An aspartate on a surface helix sits in the middle of this site, flanked by a strand edge, an acidic loop and some exposed nonpolar side chains. The target is the molybdopterin synthase sulfur carrier subunit from Halobacteria, and the binder is a nanobody. All the structures and binding effects here are computed predictions, and none has been measured.

Target sequence: MHVAFVTYATIRDSIGEKRLEREFESGTTVGAALTALADEYENLGPLLFDSDGDLRPNVNVLVDEENVRNGEGPATVLSDGATVSLAPGVAGGRR

Starting nanobody: EVQLVESGGGLVQPGGSLTLSCAASGFTVSSSYMAWYRQAPGKKRELVAGILSHGRTLYMDSVKGRFTISRDNAKNSVYLQMNSLRAEDTAVYYCATLLRDGEVVYFVWGQGTLVTVSS

A model of the two together, with the target as the first chain:
Amino acid sequence: MHVAFVTYATIRDSIGEKRLEREFESGTTVGAALTALADEYENLGPLLFDSDGDLRPNVNVLVDEENVRNGEGPATVLSDGATVSLAPGVAGGRR
Amino acid sequence: EVQLVESGGGLVQPGGSLTLSCAASGFTVSSSYMAWYRQAPGKKRELVAGILSHGRTLYMDSVKGRFTISRDNAKNSVYLQMNSLRAEDTAVYYCATLLRDGEVVYFVWGQGTLVTVSS
């Protein structure tokens, strides 16, 4: 299962790449994929998660242009060819 | 060969406590992504708690303050301390790690250990 990560602003700066591609097993959730990415890039974790491990409220995670907070959140299952966009936002990230 | 063997599951009353263990072989726990996932009947497998390679811990909201993930490097093992257990914590709990081959990420799972929280 191929997944593309598209990164913006400080998140993009933290990993040095606009677009990353990774392969995961079928059935992998966006939450699991983000933990794997934060495990690979040490500086990414603090930008995505608070000290308690929650996804920061000012971080927007979109799966195929749909904010995961409008659905199953981190439990959202990824499909082959999914695009995960990671952007910092202001006041809940409606952009 | 990478292997994960979970133990410590069982039947416990609501409000009770249980400690899960995950014995690892074929790699070193201290510098690895380690996580506990769970799967309740009819539900998807979900992350419960994790320790990233760099030491950052992660917890799902519903278990914060109740569950604690930890490592014992001498025993090459990971633990999940579960306190204040609730009926909704009933699930098969899986230990997991990551292997990487270039851009390919593999989750390696143990066999699972059943936790039942019931009166």

Numbering runs sequentially along each chain, without an antibody scheme. Mutations are always in the nanobody, and each trial is compared with the baseline, meaning the best design so far.

### Trial 1: S53T

S53T ranks far lower than the starting design. Ser53 in CDR2 hydrogen-bonds to that central aspartate, target Asp39, through both backbone and side chain. Threonine keeps a hydroxyl, but its extra methyl may crowd this arrangement. The variant cannot be placed reliably on the target, so that remains an inference.

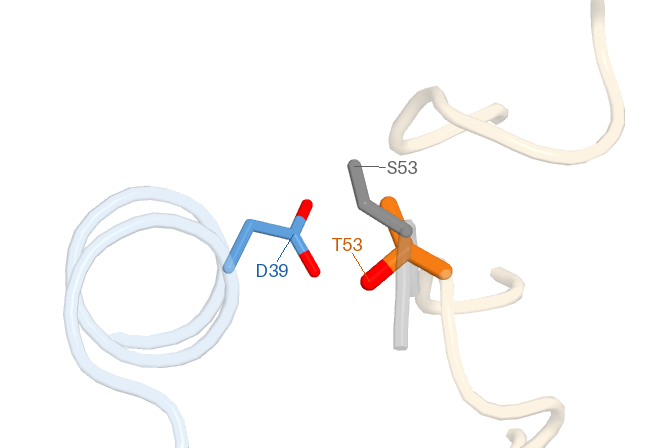
S53T beside target Asp39, with the old side chain in gray, the new one in orange and the target in blue. Only one of the repeated predictions is pictured each time, with dashes for its possible hydrogen bonds; the discussion ignores those that don't recur across predictions.

### Trial 2: R56G

R56G is predicted to impair binding severely. Arg56 in CDR2 lies against target Gly45 and Pro46 and hydrogen-bonds to the backbone of Asp50. The variant yields no dependable complex, perhaps because glycine leaves this patch uncovered and loosens the loop.

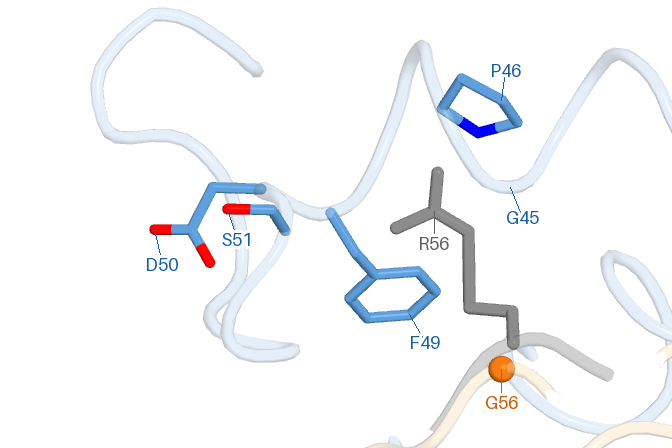
R56G laid onto the earlier design's pose, with target Gly45, Pro46 and Asp50.

### Trial 3: H54L and L58F

Together, H54L and L58F rank far lower. In CDR2, His54 touches target Asp39 and Glu42, while Leu58 fits among target Thr35, Phe49 and Gly53. The variant's binding mode is uncertain. Either lost polarity beside the acids or added bulk at 58 could be responsible.

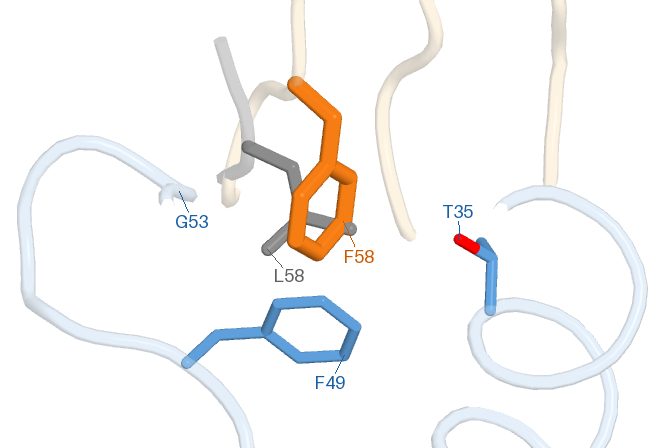
L58F among target Thr35, Phe49 and Gly53.

### Trial 4: H54F

On its own, H54F ranks lower. The new ring meets target Tyr41 and Glu42 and gives up Asp39. Elsewhere, binder Tyr33 loses its hydrogen bond to target Thr35, and binder Tyr37 and Phe107 lose touch with target Ala32 and Phe24, respectively. This suggests that the larger, nonpolar ring shifts the whole nanobody.

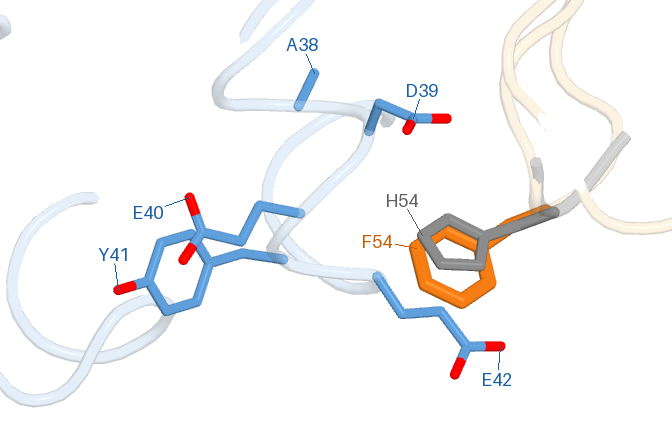
H54F beside the target stretch from Ala38 to Glu42.

### Trial 5: L52F and Y59Q

Combining L52F with Y59Q is predicted to impair binding greatly. In CDR2, Leu52 rests on target Ala38 and Asp39, whereas Tyr59 only grazes the target loop from Asp52 to Asp54. No trustworthy complex emerges. Crowding at the helix is plausible, but losing the tyrosine may also matter.

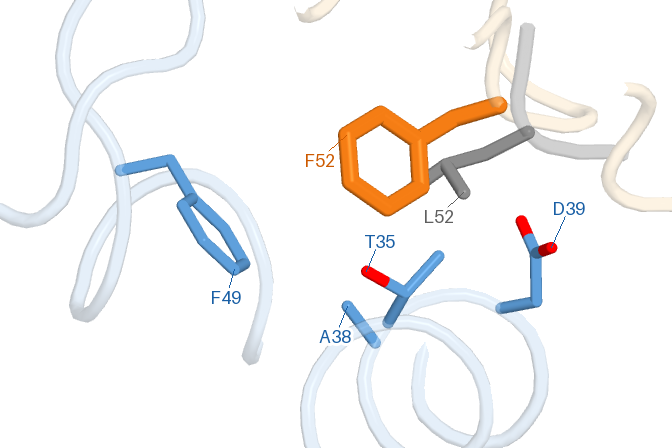
L52F with target Thr35, Ala38, Asp39 and Phe49.

### Trial 6: R56L and L98I

R56L with L98I ranks higher, and both enter the baseline. Binder Leu56 keeps the contact with target Gly45 but gives up Pro46 and the bond to Asp50. In CDR3, Ile98 covers target Ala36 as leucine did. The arginine is evidently dispensable here, though the contacts do not explain the gain or show which mutation supplies it.

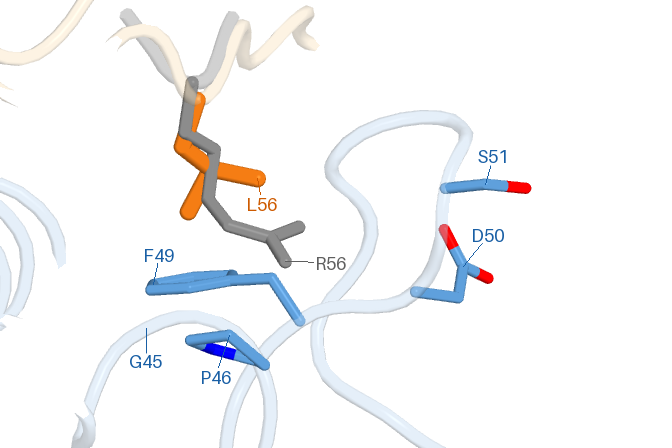
R56L near target Gly45, Pro46, Phe49 and Asp50.

### Trial 7: Y33Q and E103H

The variant carrying Y33Q and E103H ranks far lower. Gln33 in CDR1 retains the tyrosine's hydrogen bond to target Thr35 and its contact with Asp39. His103 in CDR3 still touches target Arg22 and pairs with the backbone of Glu23, and the like-charge pairing with target Glu21 is gone. These contacts do not account for the drop.

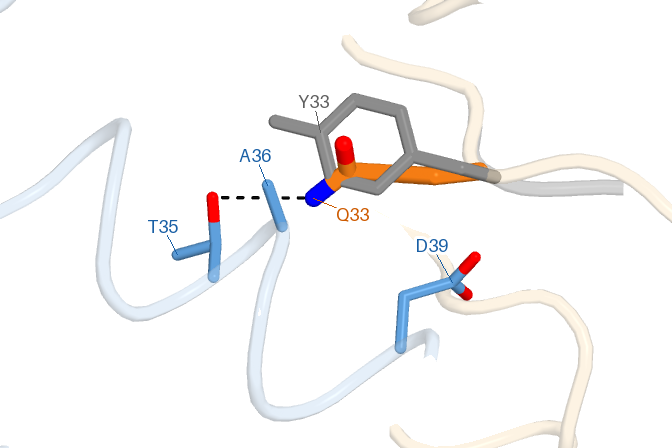
Y33Q against target Thr35, Ala36 and Asp39.

### Trial 8: L56F and R100L

L56F plus R100L is predicted to impair binding sharply. Arg100 in CDR3 forms salt bridges with target Asp39 and Glu40 and hydrogen-bonds to the backbone of Ala36, none of which a leucine side chain can do. Phenylalanine at 56 also adds bulk near target Gly45. The variant has no reliable placement, and the two effects cannot be separated.

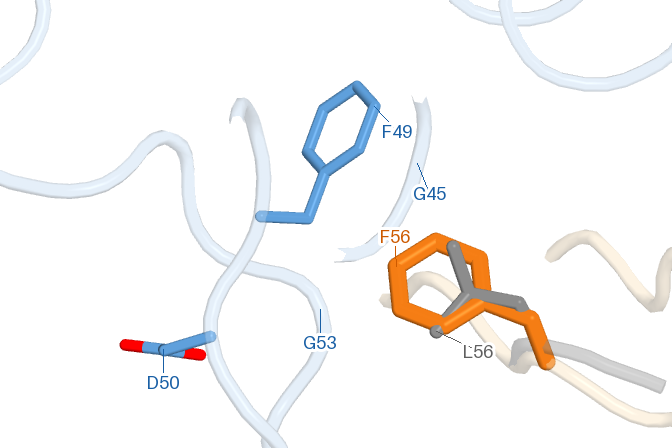
L56F superimposed on the earlier design's pose, near target Gly45, Phe49, Asp50 and Gly53.

### Trial 9: Y33F and V104T

Y33F paired with V104T ranks lower. Binder Phe33 still lies on target Thr35 and Asp39 but lacks the hydroxyl that bonded to Thr35. Thr104 in CDR3 touches target Glu23 as valine did, and binder Leu56 picks up target Phe49. The missing hydrogen bond is a reasonable suspect, although it is not tested alone.

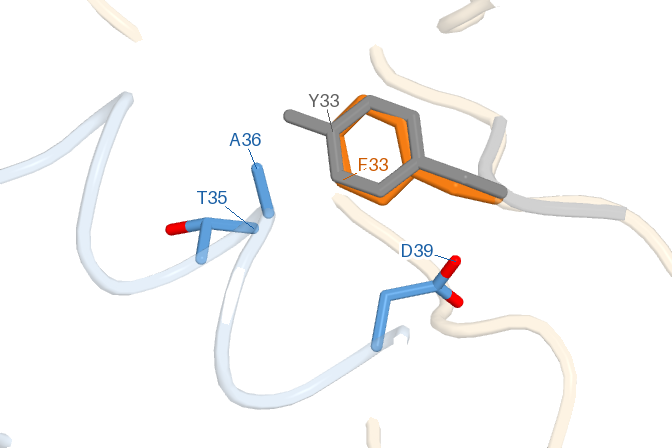
Y33F beside target Thr35, Ala36 and Asp39.

### Trial 10: T57Y

T57Y is predicted to improve binding and is carried forward. Thr57 in CDR2 only brushes target Gly53, and tyrosine likewise just skims Asp52 and Gly53. However, the binder's framework Lys64 gains a salt bridge to target Asp52. The benefit may be indirect, coming from how this part of the nanobody sits against the acidic loop.

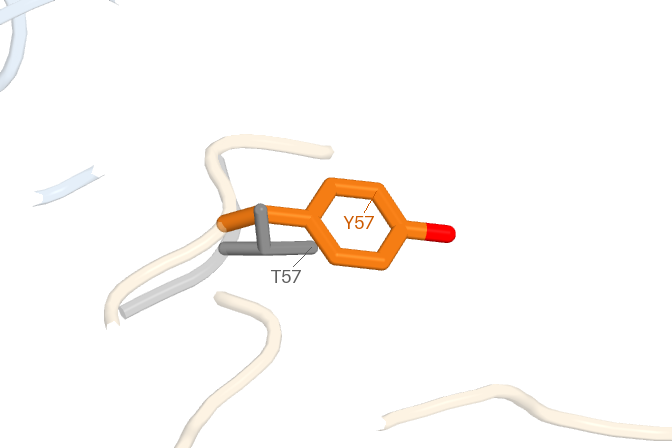
T57Y, with no target residue close enough to be drawn.

### Trial 11: R100H and E103G

With R100H and E103G, the design ranks far lower. Binder His100 still touches target Glu40, but the salt bridges and the bond to Ala36 disappear, as expected for a shorter, mostly neutral side chain. Binder Gly103 loses the backbone pairing with target Glu23. CDR3 thus gives up contacts on both helix and strand, and either loss could be costly.

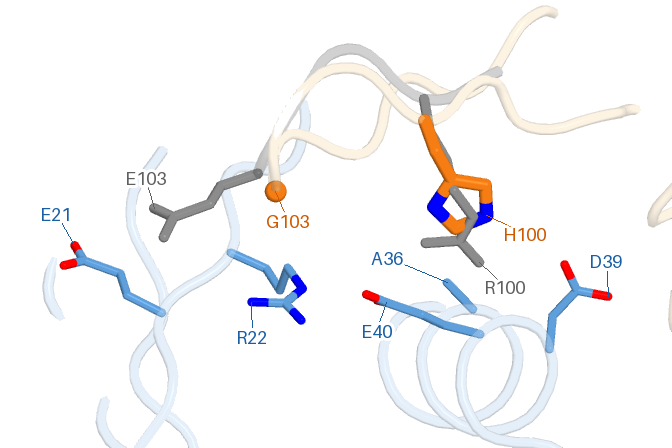
R100H and E103G with target Glu21, Arg22, Ala36, Asp39 and Glu40.

### Trial 12: Y57M and V105Y

Y57M and V105Y together are predicted to impair binding. Binder Met57 stays peripheral. In CDR3, Tyr105 keeps valine's contacts with target Glu23 and Phe24, reaches Arg22 and Ala36, and hydrogen-bonds to Glu40. Meanwhile, binder Tyr33 loses its bond to target Thr35, and framework contacts with target Ala32 and Val77 vanish. The local gain may come at the expense of overall fit, or removing Tyr57 may undo its benefit.

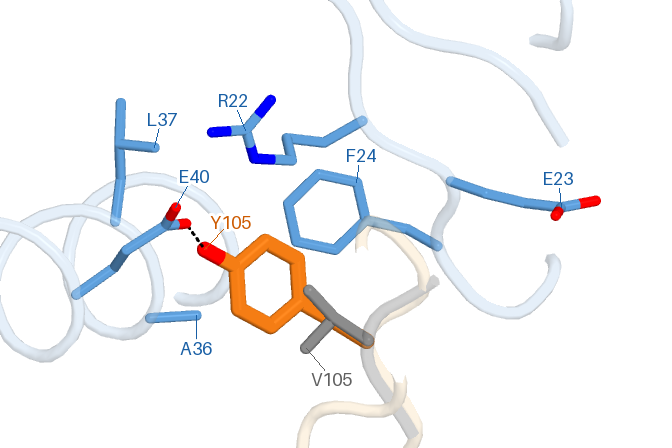
V105Y among target Arg22, Glu23, Phe24, Ala36 and Glu40.

### Trial 13: I98Y

I98Y ranks lower than the baseline. Both side chains cover target Ala36 and Asp39, and tyrosine adds a hydrogen bond to Asp39, but binder Lys64 loses its salt bridge to target Asp52. Since Asp39 already has polar partners, another may not repay the cost of fitting in a ring.

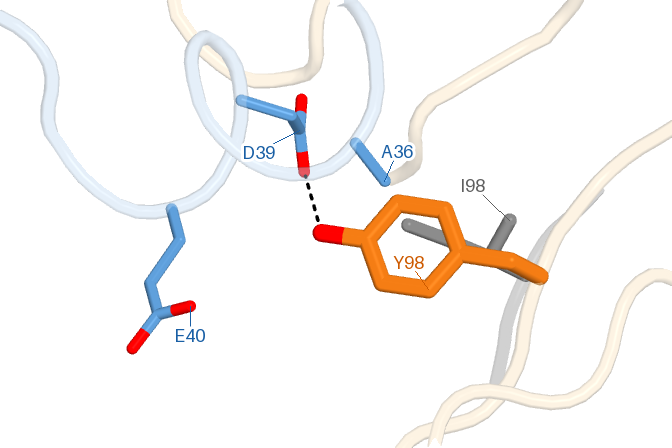
I98Y over target Ala36, Asp39 and Glu40.

### Trial 14: Y33F and F107N

Pairing Y33F with F107N is predicted to impair binding. Binder Phe33 again lacks the bond to target Thr35. In CDR3, Asn107 trades phenylalanine's nonpolar contacts with target Phe24 and Ala32 for hydrogen bonds to Glu25, and framework contacts with target Ala32 and Val77 also go. Polar bonds probably substitute poorly for covering that patch, though both mutations may contribute.

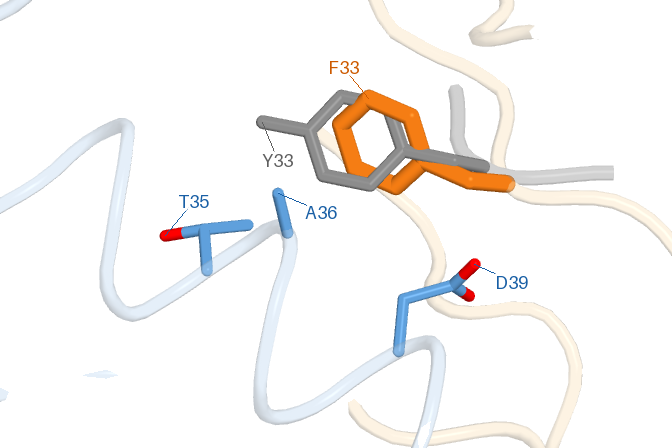
Y33F facing target Thr35, Ala36 and Asp39.

### Trial 15: Y33F and R100W

Y33F with R100W ranks far lower. The variant cannot be positioned with confidence, but chemically it lacks both the hydroxyl for target Thr35 and the positive charge for Asp39 and Glu40. Every replacement of binder Arg100 so far accompanies a large drop, which suggests that it matters, although each comes with a second mutation.

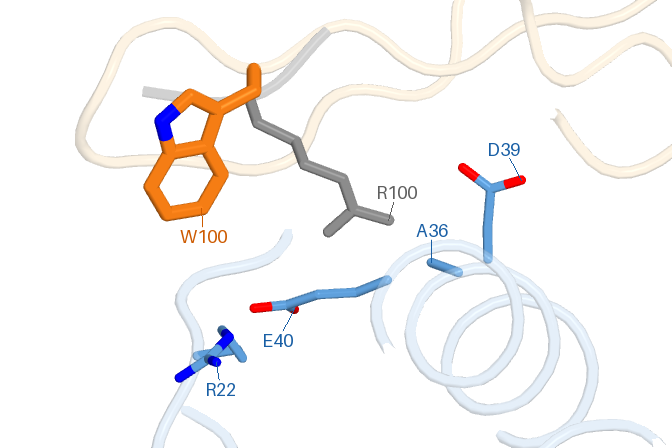
R100W near target Arg22, Ala36, Asp39 and Glu40.

### Trial 16: F107Y

F107Y is predicted to impair binding severely. The tyrosine hydrogen-bonds to the backbone of target Ala32, and its own backbone bonds to target Glu25, but it leaves Phe24. Binder Tyr33 also loses its bond to target Thr35, and binder Tyr37 its contact with Ala32. Accommodating the hydroxyl seems to pull the ring out of its nonpolar seat.

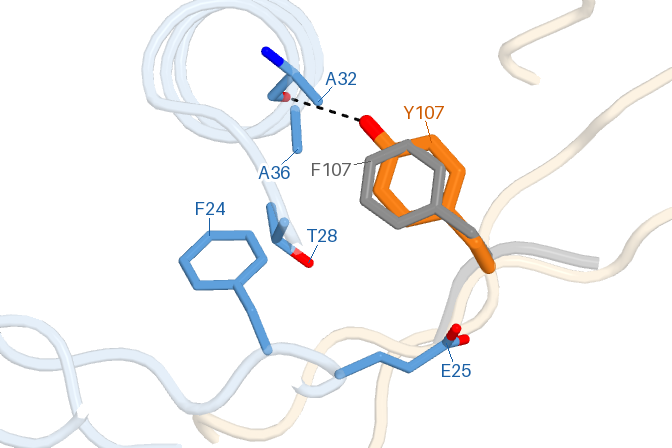
F107Y with target Phe24, Glu25, Thr28, Ala32 and Ala36.

### Trial 17: L58N

The L58N variant ranks far lower. Asparagine keeps the contact with target Gly53 but loses Thr35 and Phe49, and the bond from binder Tyr33 to Thr35 goes too. Because asparagine is close to leucine in size, the likely problem is a polar amide facing a nonpolar surface.

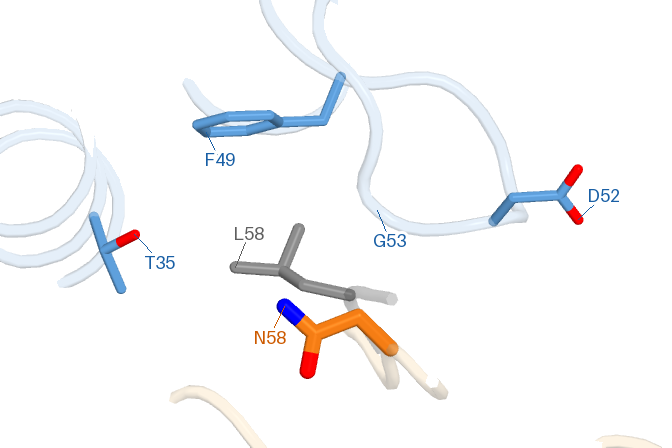
L58N beside target Thr35, Phe49, Asp52 and Gly53.

### Trial 18: L56T and L58V

L56T with L58V ranks higher and becomes the baseline. Binder Thr56 touches target Phe49 as well as Gly45, while Val58 keeps target Thr35 and Phe49 and releases Gly53. Binder Leu52 now reaches Thr35, and His54 moves its hydrogen bond from the backbone of target Ala38 to that of Asp39. The smaller side chains may let CDR2 settle more snugly, but neither can be credited alone.

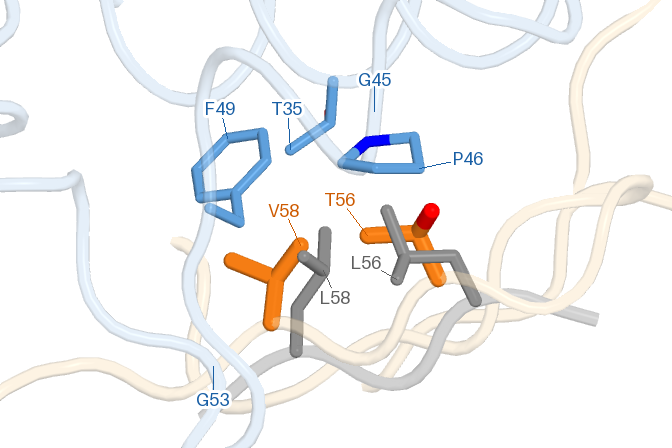
L56T and L58V with target Thr35, Gly45, Pro46, Phe49 and Gly53.

### Trial 19: T56F

T56F is predicted to impair binding. The ring keeps target Gly45 and Phe49 and adds Pro46, while binder His54 regains its bond to the backbone of target Ala38. The added contacts do not explain the result, though a bulky ring may strain the loop.

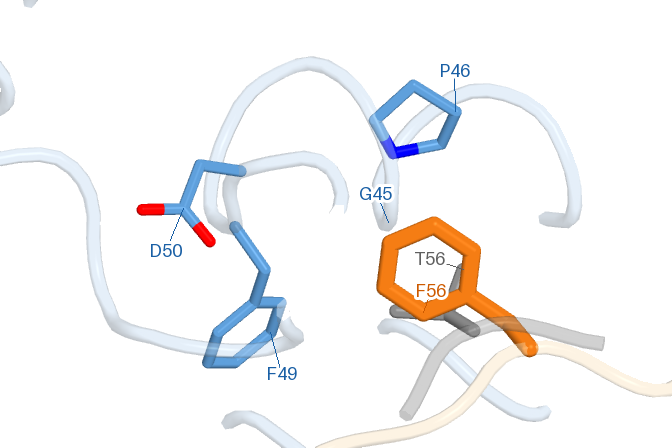
T56F near target Gly45, Pro46, Phe49 and Asp50.

### The resulting design and what the target favors

The best design overall comes from trial 18. It carries R56T, T57Y, L58V and L98I and ranks far higher than the start.

Final nanobody: EVQLVESGGGLVQPGGSLTLSCAASGFTVSSSYMAWYRQAPGKKRELVAGILSHGTYVYMDSVKGRFTISRDNAKNSVYLQMNSLRAEDTAVYYCATILRDGEVVYFVWGQGTLVTVSS

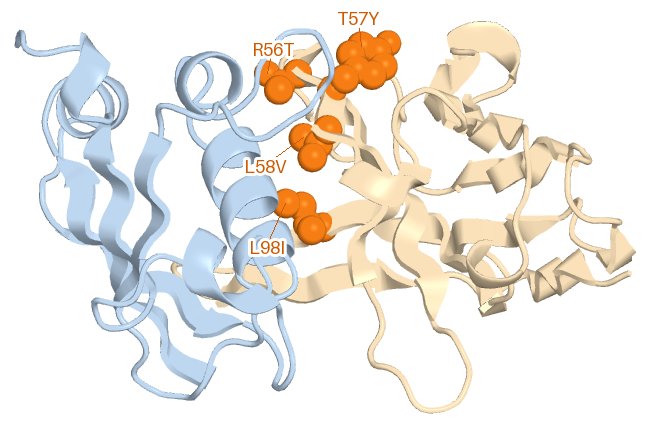
The whole final complex, with the target in pale blue, the binder in pale orange and the side chains that differ from the start as orange spheres.

At the target helix, the predictions favor closely fitted polar partners from the binder: a small Ser53 and a polar His54 at Asp39, a positive Arg100 spanning Asp39 and Glu40, and Tyr33 offering its hydroxyl to Thr35. Aliphatic side chains at binder positions 52 and 98 cover the helix alongside them. The support for Tyr33, Leu52 and Arg100 comes only from paired mutations.

Around target Phe49, the predictions favor a compact side chain such as threonine at binder position 56 and a modest nonpolar one at 58, with tyrosine at the peripheral position 57. Along the target strand, they favor backbone pairing of binder residues 103 and 105 with Glu23, and a plain phenyl ring at 107 over target Phe24 and Ala32.

The predictions argue against glycine at binder position 56, threonine at 53, polar groups at 58 or 107, and larger aromatic side chains at 54, 56 or 98. They also disfavor buying an extra hydrogen bond at the price of established contacts elsewhere.